Minibinder variants against a MarR family regulator

The target was a MarR family transcriptional regulator from Spirochaetia.

Target sequence: MAFLAGIDVSQKSKKRNTGPQRESGGIHDLEKPRRAQSLSRDRLEYLERMGIFFERDGLPRMAGRIFALILTAPGELVSTSEILSLLHASRGSVSTMTRFLIDRGIIEKTGQRGQRQDYFRIKTDALNSMFAKRLNTVQDFKTMMTEAIHYTEPGSENRRMVEELAGFYEWFERRLPSLWAEWENEKKRRNSQ

Starting binder sequence: MSRLLRFLKALAEAVKNRYHRAQIEFAIVLLALDSGEYSDEEIGRAPFRWLFYDPEDFAGEDR

Predicted structure:
Amino acid sequence: MAFLAGIDVSQKSKKRNTGPQRESGGIHDLEKPRRAQSLSRDRLEYLERMGIFFERDGLPRMAGRIFALILTAPGELVSTSEILSLLHASRGSVSTMTRFLIDRGIIEKTGQRGQRQDYFRIKTDALNSMFAKRLNTVQDFKTMMTEAIHYTEPGSENRRMVEELAGFYEWFERRLPSLWAEWENEKKRRNSQ
Amino acid sequence: MSRLLRFLKALAEAVKNRYHRAQIEFAIVLLALDSGEYSDEEIGRAPFRWLFYDPEDFAGEDR
């Protein structure tokens, strides 16, 4: 399913409400490359909140902190040394956690010409790729449930339950692409402003 | 609440695999949004879990 190709989703927008994102501070840390070498208090607090957000669902806190650091990077790129120094992280932790994010298609490693260390950015089309992977698993399970119907007794409780589950996944399989299409239309609307 | 929503909530509660549970819960969110029968607090984390969980990390929970 390639319906997501060519969409730029590298930046998570804030919620479009006017009040809830009262980051203490301002925009100072986004205006100068040299300030990216030290975190503003407001940005540091945001990184920690994202780390906790991950941790609540059993995902690594450091992965959340690294994700947020890259997500808010002024130049889109963050080097290994920046992650180490800004987050006060060990080399092993950074290596493991960047691999965690890469394996999930959230960030990607990129090379800078003339640079020996690794650089990272939010993966181009990350949201599209993540969505497509999930859609594939929904399709697989729908196929399995639809096939299972043939092995149940007509009129049995098991037949009814399997039919309900198959119908649910058939609906889910249809709803996901339509949801993405709604986002595509919304994106066009925003880009024409 | 529709009968389908009640069935799906029971199904999600019975599923032990965290990826599959997150998948069902996200579908419940989408169904509830289409019907207008939910509160925002009930849906806050399901989309995040489903997007950030990796199917391969939980494959051993399929029992």

All structures and outcomes below were computed from models of the binding interface, and none was measured.

1. When Q23→R, F52→W and D54→E were applied to the starting binder, predicted binding went up. At the end of helix 3, W52 kept the phenylalanine's contacts with target F54, F67 and I106, reached L101 and M130, and made a backbone hydrogen bond to R104. In the following loop, the longer E54 formed salt bridges with target R134 as well as K133. In helix 2, R23 gave up the glutamine's hydrogen bond to target T137, as did the unchanged Y19. The gains at 52 and 54 probably outweighed these losses, and this became the working design.

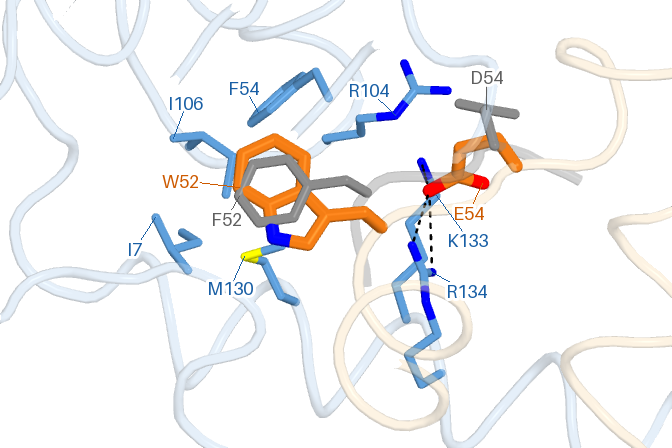
F52→W and D54→E near target F54, R104, I106, M130, K133 and R134, with old side chains gray, new ones orange and target residues blue. Here and below, any dashes link polar atoms that lie close in one sampled model; only those that persist from model to model count as bonds in the text.

2. L11→M, Y19→R and L31→D seemed to diminish predicted affinity sharply, and the variant could not be placed reliably on the target. Binder L11 and Y19 had made little or no contact, but L31 in helix 2 had rested on target F168. A carboxylate against that aromatic ring was a plausible cause, though it was not tested alone. The changes were dropped.

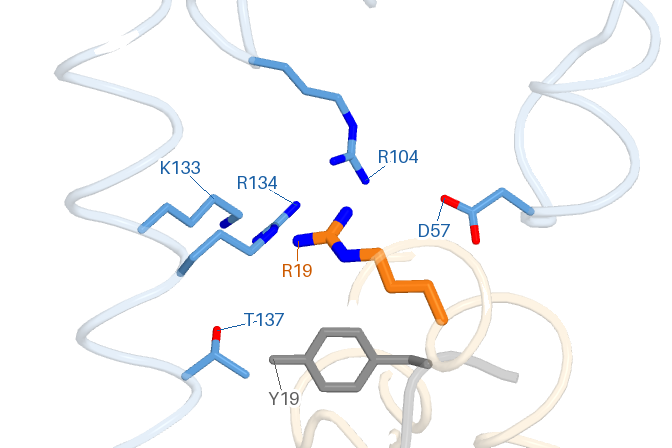
Y19→R with target D57, R104, K133, R134 and T137.

3. With L8→G, R23→K and F58→L, the binder was predicted to bind far less strongly and had no dependable pose. The original residues had only grazed the target, so their contacts did not explain the result. Glycine at position 8 may have destabilized helix 1. None of the changes was kept.

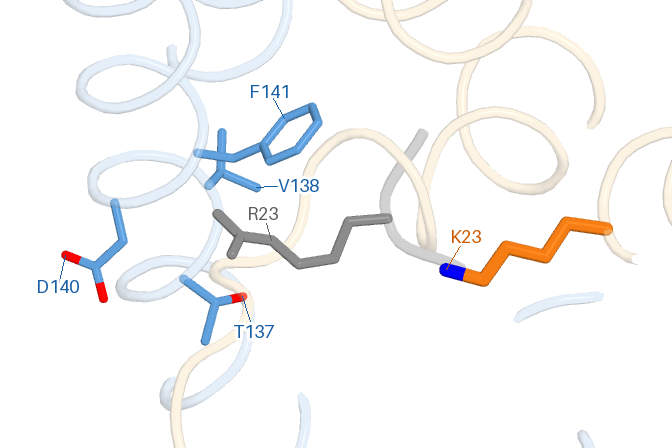
R23→K, overlaid on the working design's pose, with target T137, V138, D140 and F141.

4. The R3→M, D34→Y and E56→H variant was set against the working design, and its predicted binding was far inferior, with no trustworthy placement. Binder R3 in helix 1 had formed a salt bridge with target E157, and D34 in helix 2 with target R175, while binder E56 had no lasting contact. Removing charged partners from both helices may have been responsible. The working design stayed as it was.

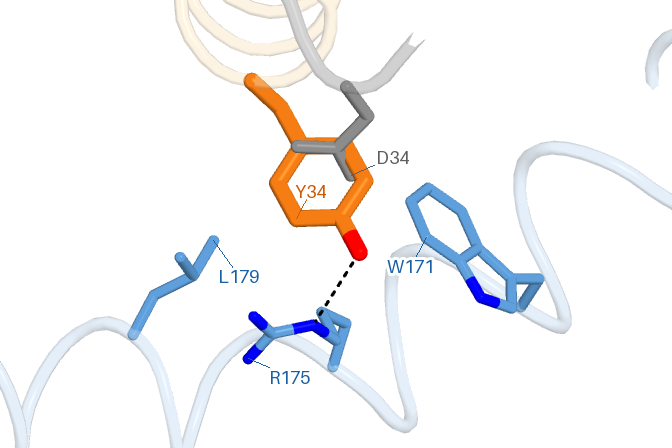
D34→Y with target W171, R175 and L179.

5. Once V15→T and A27→P were applied, predicted binding rose. Binder position 15, in a loop, made no stable contact with either residue. In helix 2, P27 retained the alanine's contacts with target F168 and F172 and added Y169. Proline often disrupts helices, but here its ring may have suited the aromatic surface. A salt bridge also appeared between binder E41 and target R56. Both changes were carried forward.

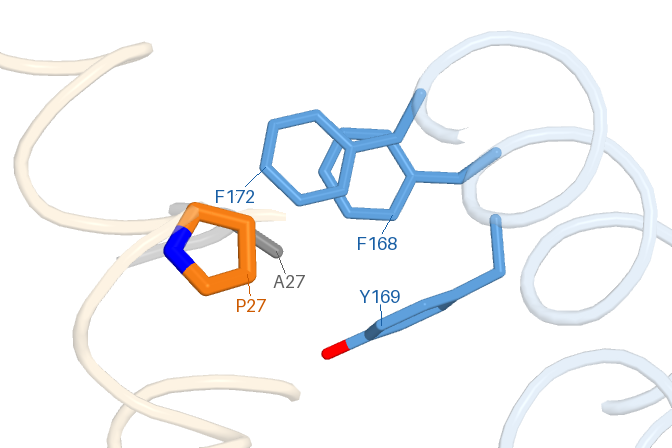
A27→P with target F168, Y169 and F172.

6. L8→Y and R45→L appeared to lower predicted affinity. In helix 3, R45 had lain against target F53, hydrogen-bonded to its backbone and formed a salt bridge with target D57. Leucine kept only the nonpolar contact with F53. Binder Y8 added a hydrogen bond to the backbone of target E164, but its neighbor F7 lost touch with target M161 and L165. Either loss could have outweighed the contacts gained elsewhere, and the variant was set aside.

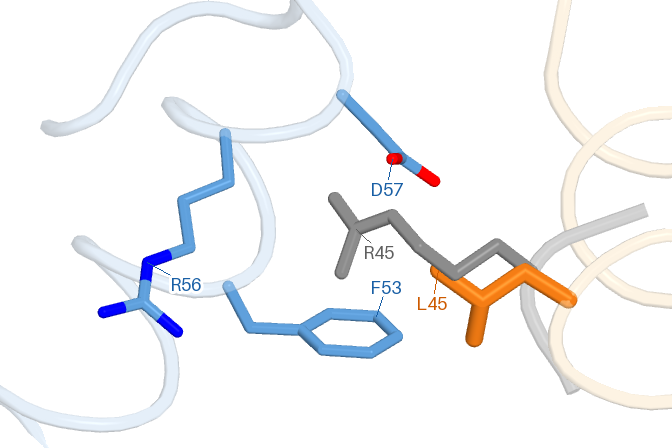
R45→L with target F53, R56 and D57.

7. Carrying L31→F and D57→K, the binder was expected to bind much less strongly, and its position on the target was uncertain. Binder D57, in the final loop, had paired with target R104, so lysine would have replaced attraction with repulsion. Phenylalanine may also have been too bulky where binder L31 had met target F168 and W171. Neither change was adopted.

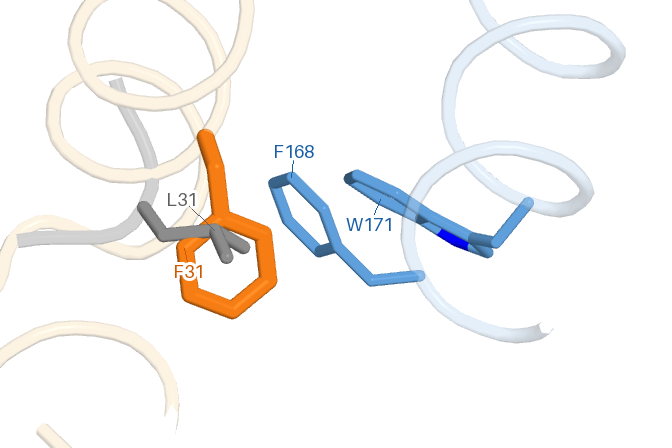
L31→F with target F168 and W171.

8. The R3→P, F7→L and R23→H variant was compared with the working design, and its predicted binding was essentially indistinguishable. Binder P3 lost the salt bridge to target E157, while L7 covered target M161 and L165 as the phenylalanine had. Binder H23 rested on target T137, whereas the arginine had sat close to the like-charged target R134. These effects may have been small or may have cancelled. The working design was retained.

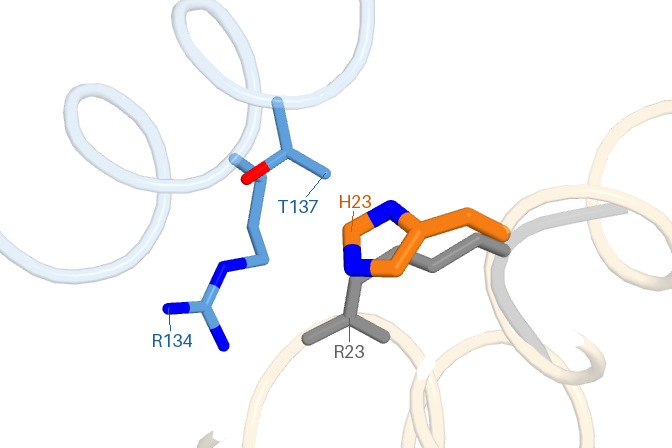
R23→H with target R134 and T137.

9. When R18→L, R23→Q and E41→G were applied, predicted binding fell steeply and no reliable complex emerged. Binder R18 had only brushed the target, and R23 had been near target R134. Glycine at 41 removed the side chain that paired with target R56 and may have loosened helix 3. The bridge alone was an unlikely explanation, since earlier designs had docked without it. The variant was discarded.

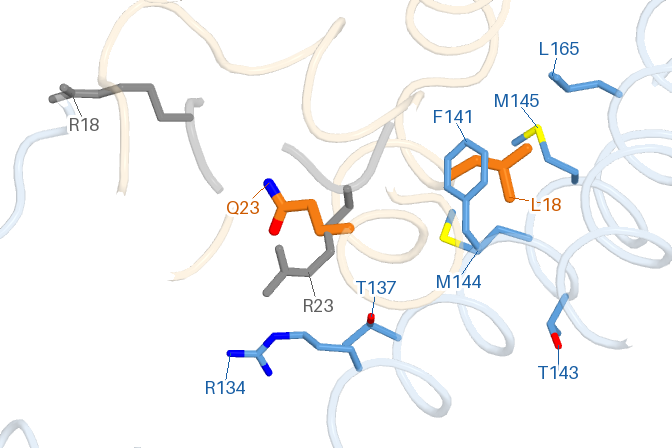
R18→L and R23→Q, overlaid on the working design's pose, with target R134, T137, F141, M144 and L165.

10. M1→E, E13→K and I24→F seemed to enhance predicted affinity. Binder positions 1 and 13 had no persistent target contact before or after. In helix 2, I24 had only skimmed target Y169, whereas the larger F24 lay against target F141. This aromatic contact was the likeliest source of the gain, although others lapsed, including binder P27 with target Y169. The variant became the working design.

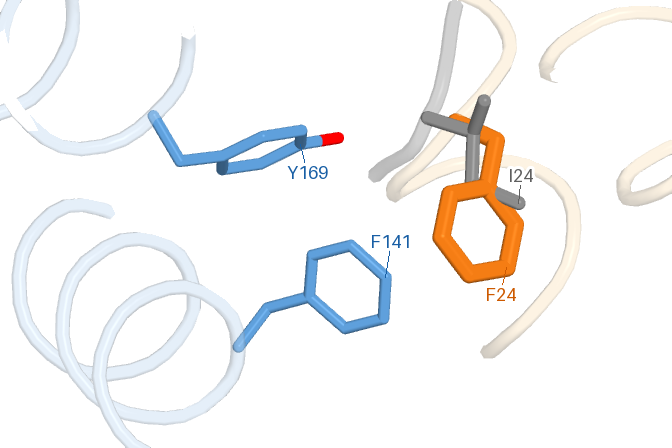
I24→F with target F141 and Y169.

11. Changed by F24→Q, R49→Y and E54→Q, the binder was predicted to bind far less strongly, without a credible pose. A polar amide replaced the ring that had met target F141. The other changes neutralized binder R49, which had paired with target D57, and binder E54, which had paired with target K133 and R134. Any of these could have contributed, and none was kept.

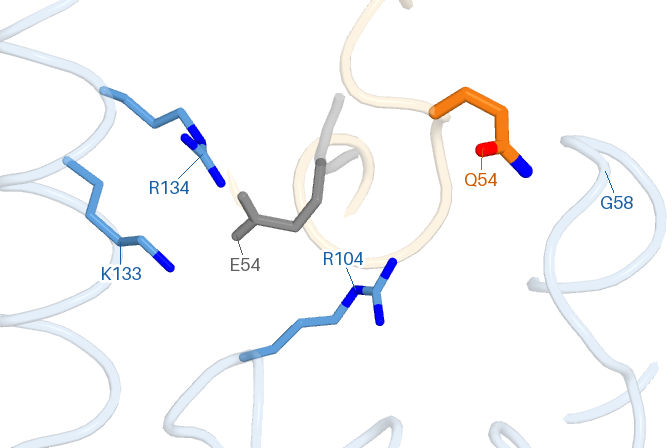
E54→Q, overlaid on the working design's pose, with target G58, R104, K133 and R134.

12. The R23→Q, F24→I and E54→D variant was set against the working design, and its predicted binding was inferior. All were returns to starting residues. Binder Q23 touched target T137, but I24 no longer reached target F141, and the shorter D54 held target R134 while losing K133. Side-chain reach at 24 or 54 therefore seemed to matter. The working design was unchanged.

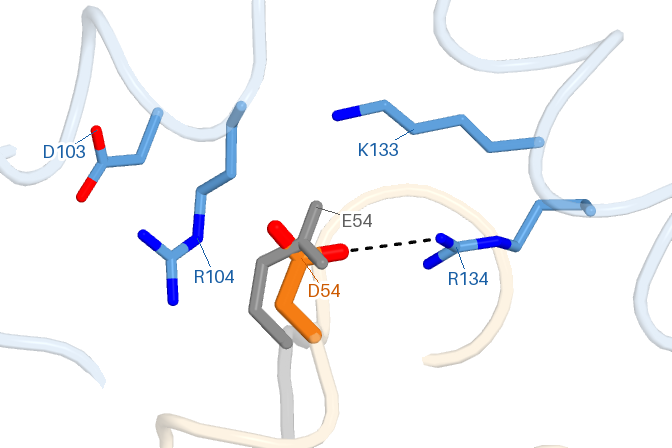
E54→D with target D103, R104, K133 and R134.

13. With K13→E, W52→F and E54→D applied, predicted binding went down. Binder position 13 still had no regular contact. Binder F52 stayed against target F54, I106 and M130 but lost F67, L101 and the backbone hydrogen bond to R104. Binder D54 again missed target K133, and binder R3 lost a salt bridge with target E164. The smaller residues at 52 and 54 were both possible causes, and the variant was dropped.

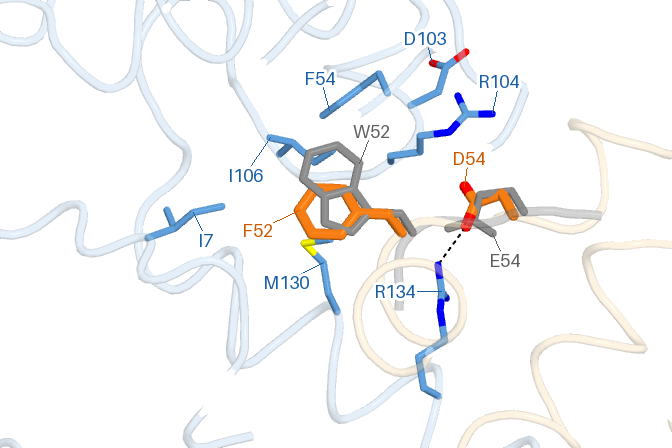
W52→F and E54→D with target F54, R104, I106, M130 and R134.

14. K13→E, P27→A and W52→F seemed to leave predicted affinity about intact. Binder F52 again lost target F67 and L101, but this time kept the hydrogen bond to R104. The pose shifted, with binder A27 and L4 both reaching target W171. This variant shared K13→E and W52→F with the previous one but retained E54, suggesting that the glutamate mattered more than the tryptophan, though P27→A and the shift blurred the comparison. The working design stayed in place.

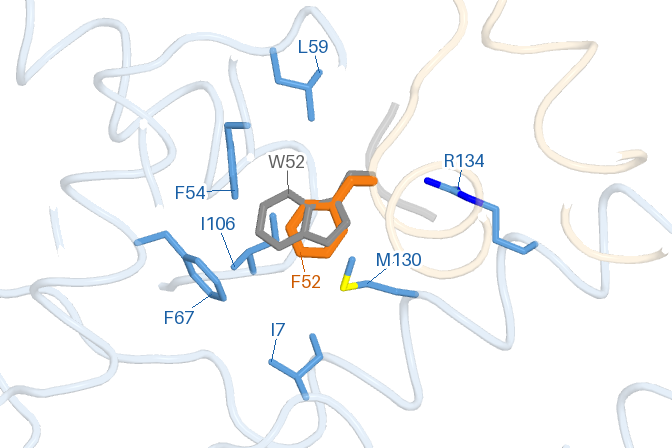
W52→F with target F54, L59, F67, I106, M130 and R134.

15. With R45→E, R49→E and W52→F, the binder was expected to bind much less strongly and could not be docked with confidence. Both helix 3 arginines had formed salt bridges with target D57, and glutamates would be expected to repel it. Since W52→F had just been tolerated, the charge reversals were the likelier cause. The changes were not kept.

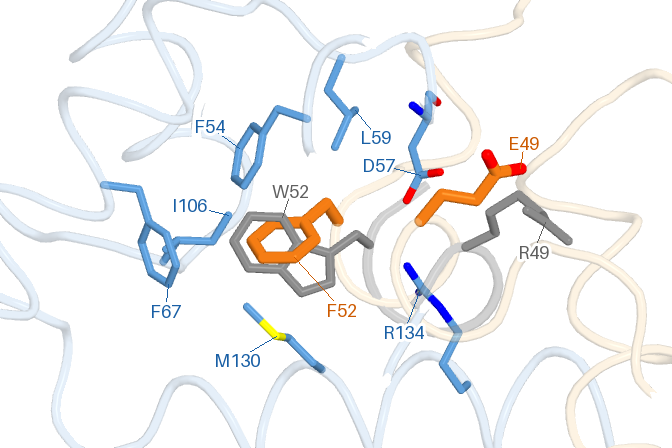
W52→F and R49→E with target F54, D57, L59, F67, I106 and M130.

16. The E42→Q, P47→I and G60→D variant was compared with the working design, and its predicted binding was superior. None of these binder positions touched the target consistently before or after, so contacts did not account for the gain. Replacing the proline may have steadied helix 3, which carried much of the interface. This became the working design.

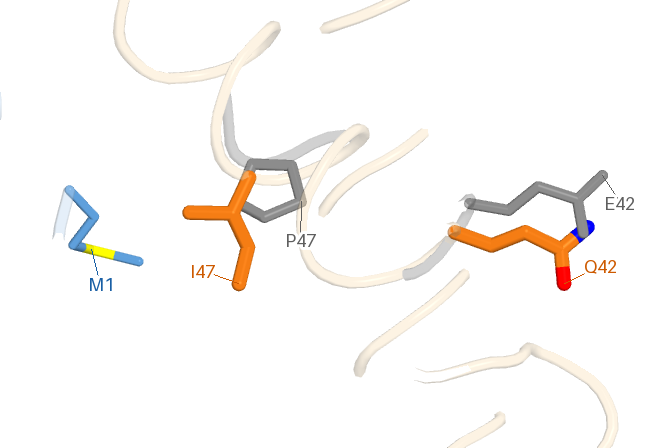
P47→I and E42→Q with target M1.

17. When L4→Y, P27→L and W50→E were applied, predicted binding dropped sharply. In helix 3, W50 had nestled against target F131, R134 and L176. Glutamate kept only the R134 contacts, including the backbone hydrogen bond. Binder Y4 and the unchanged L8 both lost target L165, while binder L27 added target Y169. Exchanging a large aromatic ring for a charge at this hydrophobic site was probably the main cost. The variant was set aside.

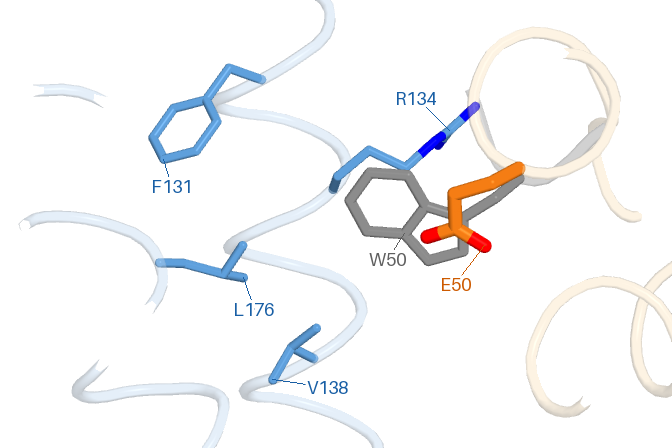
W50→E with target F131, R134, V138 and L176.

The best design overall was variant 16, which combined the changes from variants 1, 5, 10 and 16. Its interface was modelled with confidence, and its predicted binding was far better than that of the starting binder.

Final binder sequence: ESRLLRFLKALAKATKNRYHRARFEFPIVLLALDSGEYSDEQIGRAIFRWLWYEPEDFADEDR

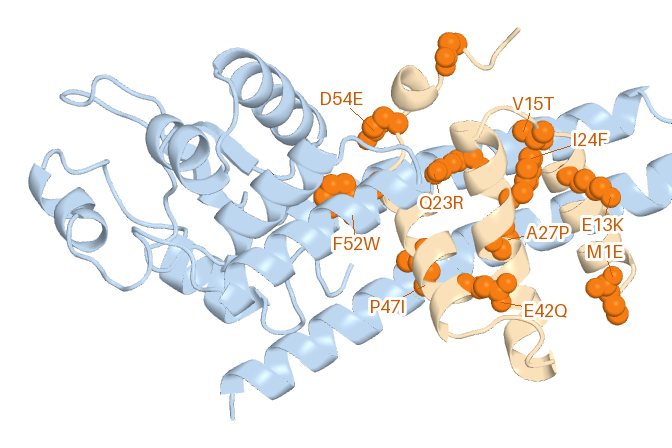
The whole final complex, with the target pale blue, the binder pale orange and side chains that differ from the start as orange spheres.

The predictions favored large hydrophobic side chains on binder helix 3: F48 against target F53, F54 and L59, W50 against target F131 and L176, and an aromatic residue at 52 against target F54, I106 and M130. Tryptophan was retained at 52, although phenylalanine could be tolerated. The backbones of binder W50, L51 and Y53 hydrogen-bonded to target R134. On the other helices, the models favored nonpolar residues at binder positions 4, 7, 8, 30 and 31 and a compact one at 27, together covering target M161, L165, F168 and F172, with phenylalanine at 24 reaching target F141.

Around these patches, the predictions favored complementary charges: arginines at binder 45 and 49 for target D57, aspartate at binder 57 for target R104, and glutamate at binder 54, long enough to reach both target K133 and R134. They argued against reversing those charges, placing acidic residues at binder 31 or 50, or introducing glycine into the helices. Because every variant combined several changes, these preferences for individual positions remained inferences.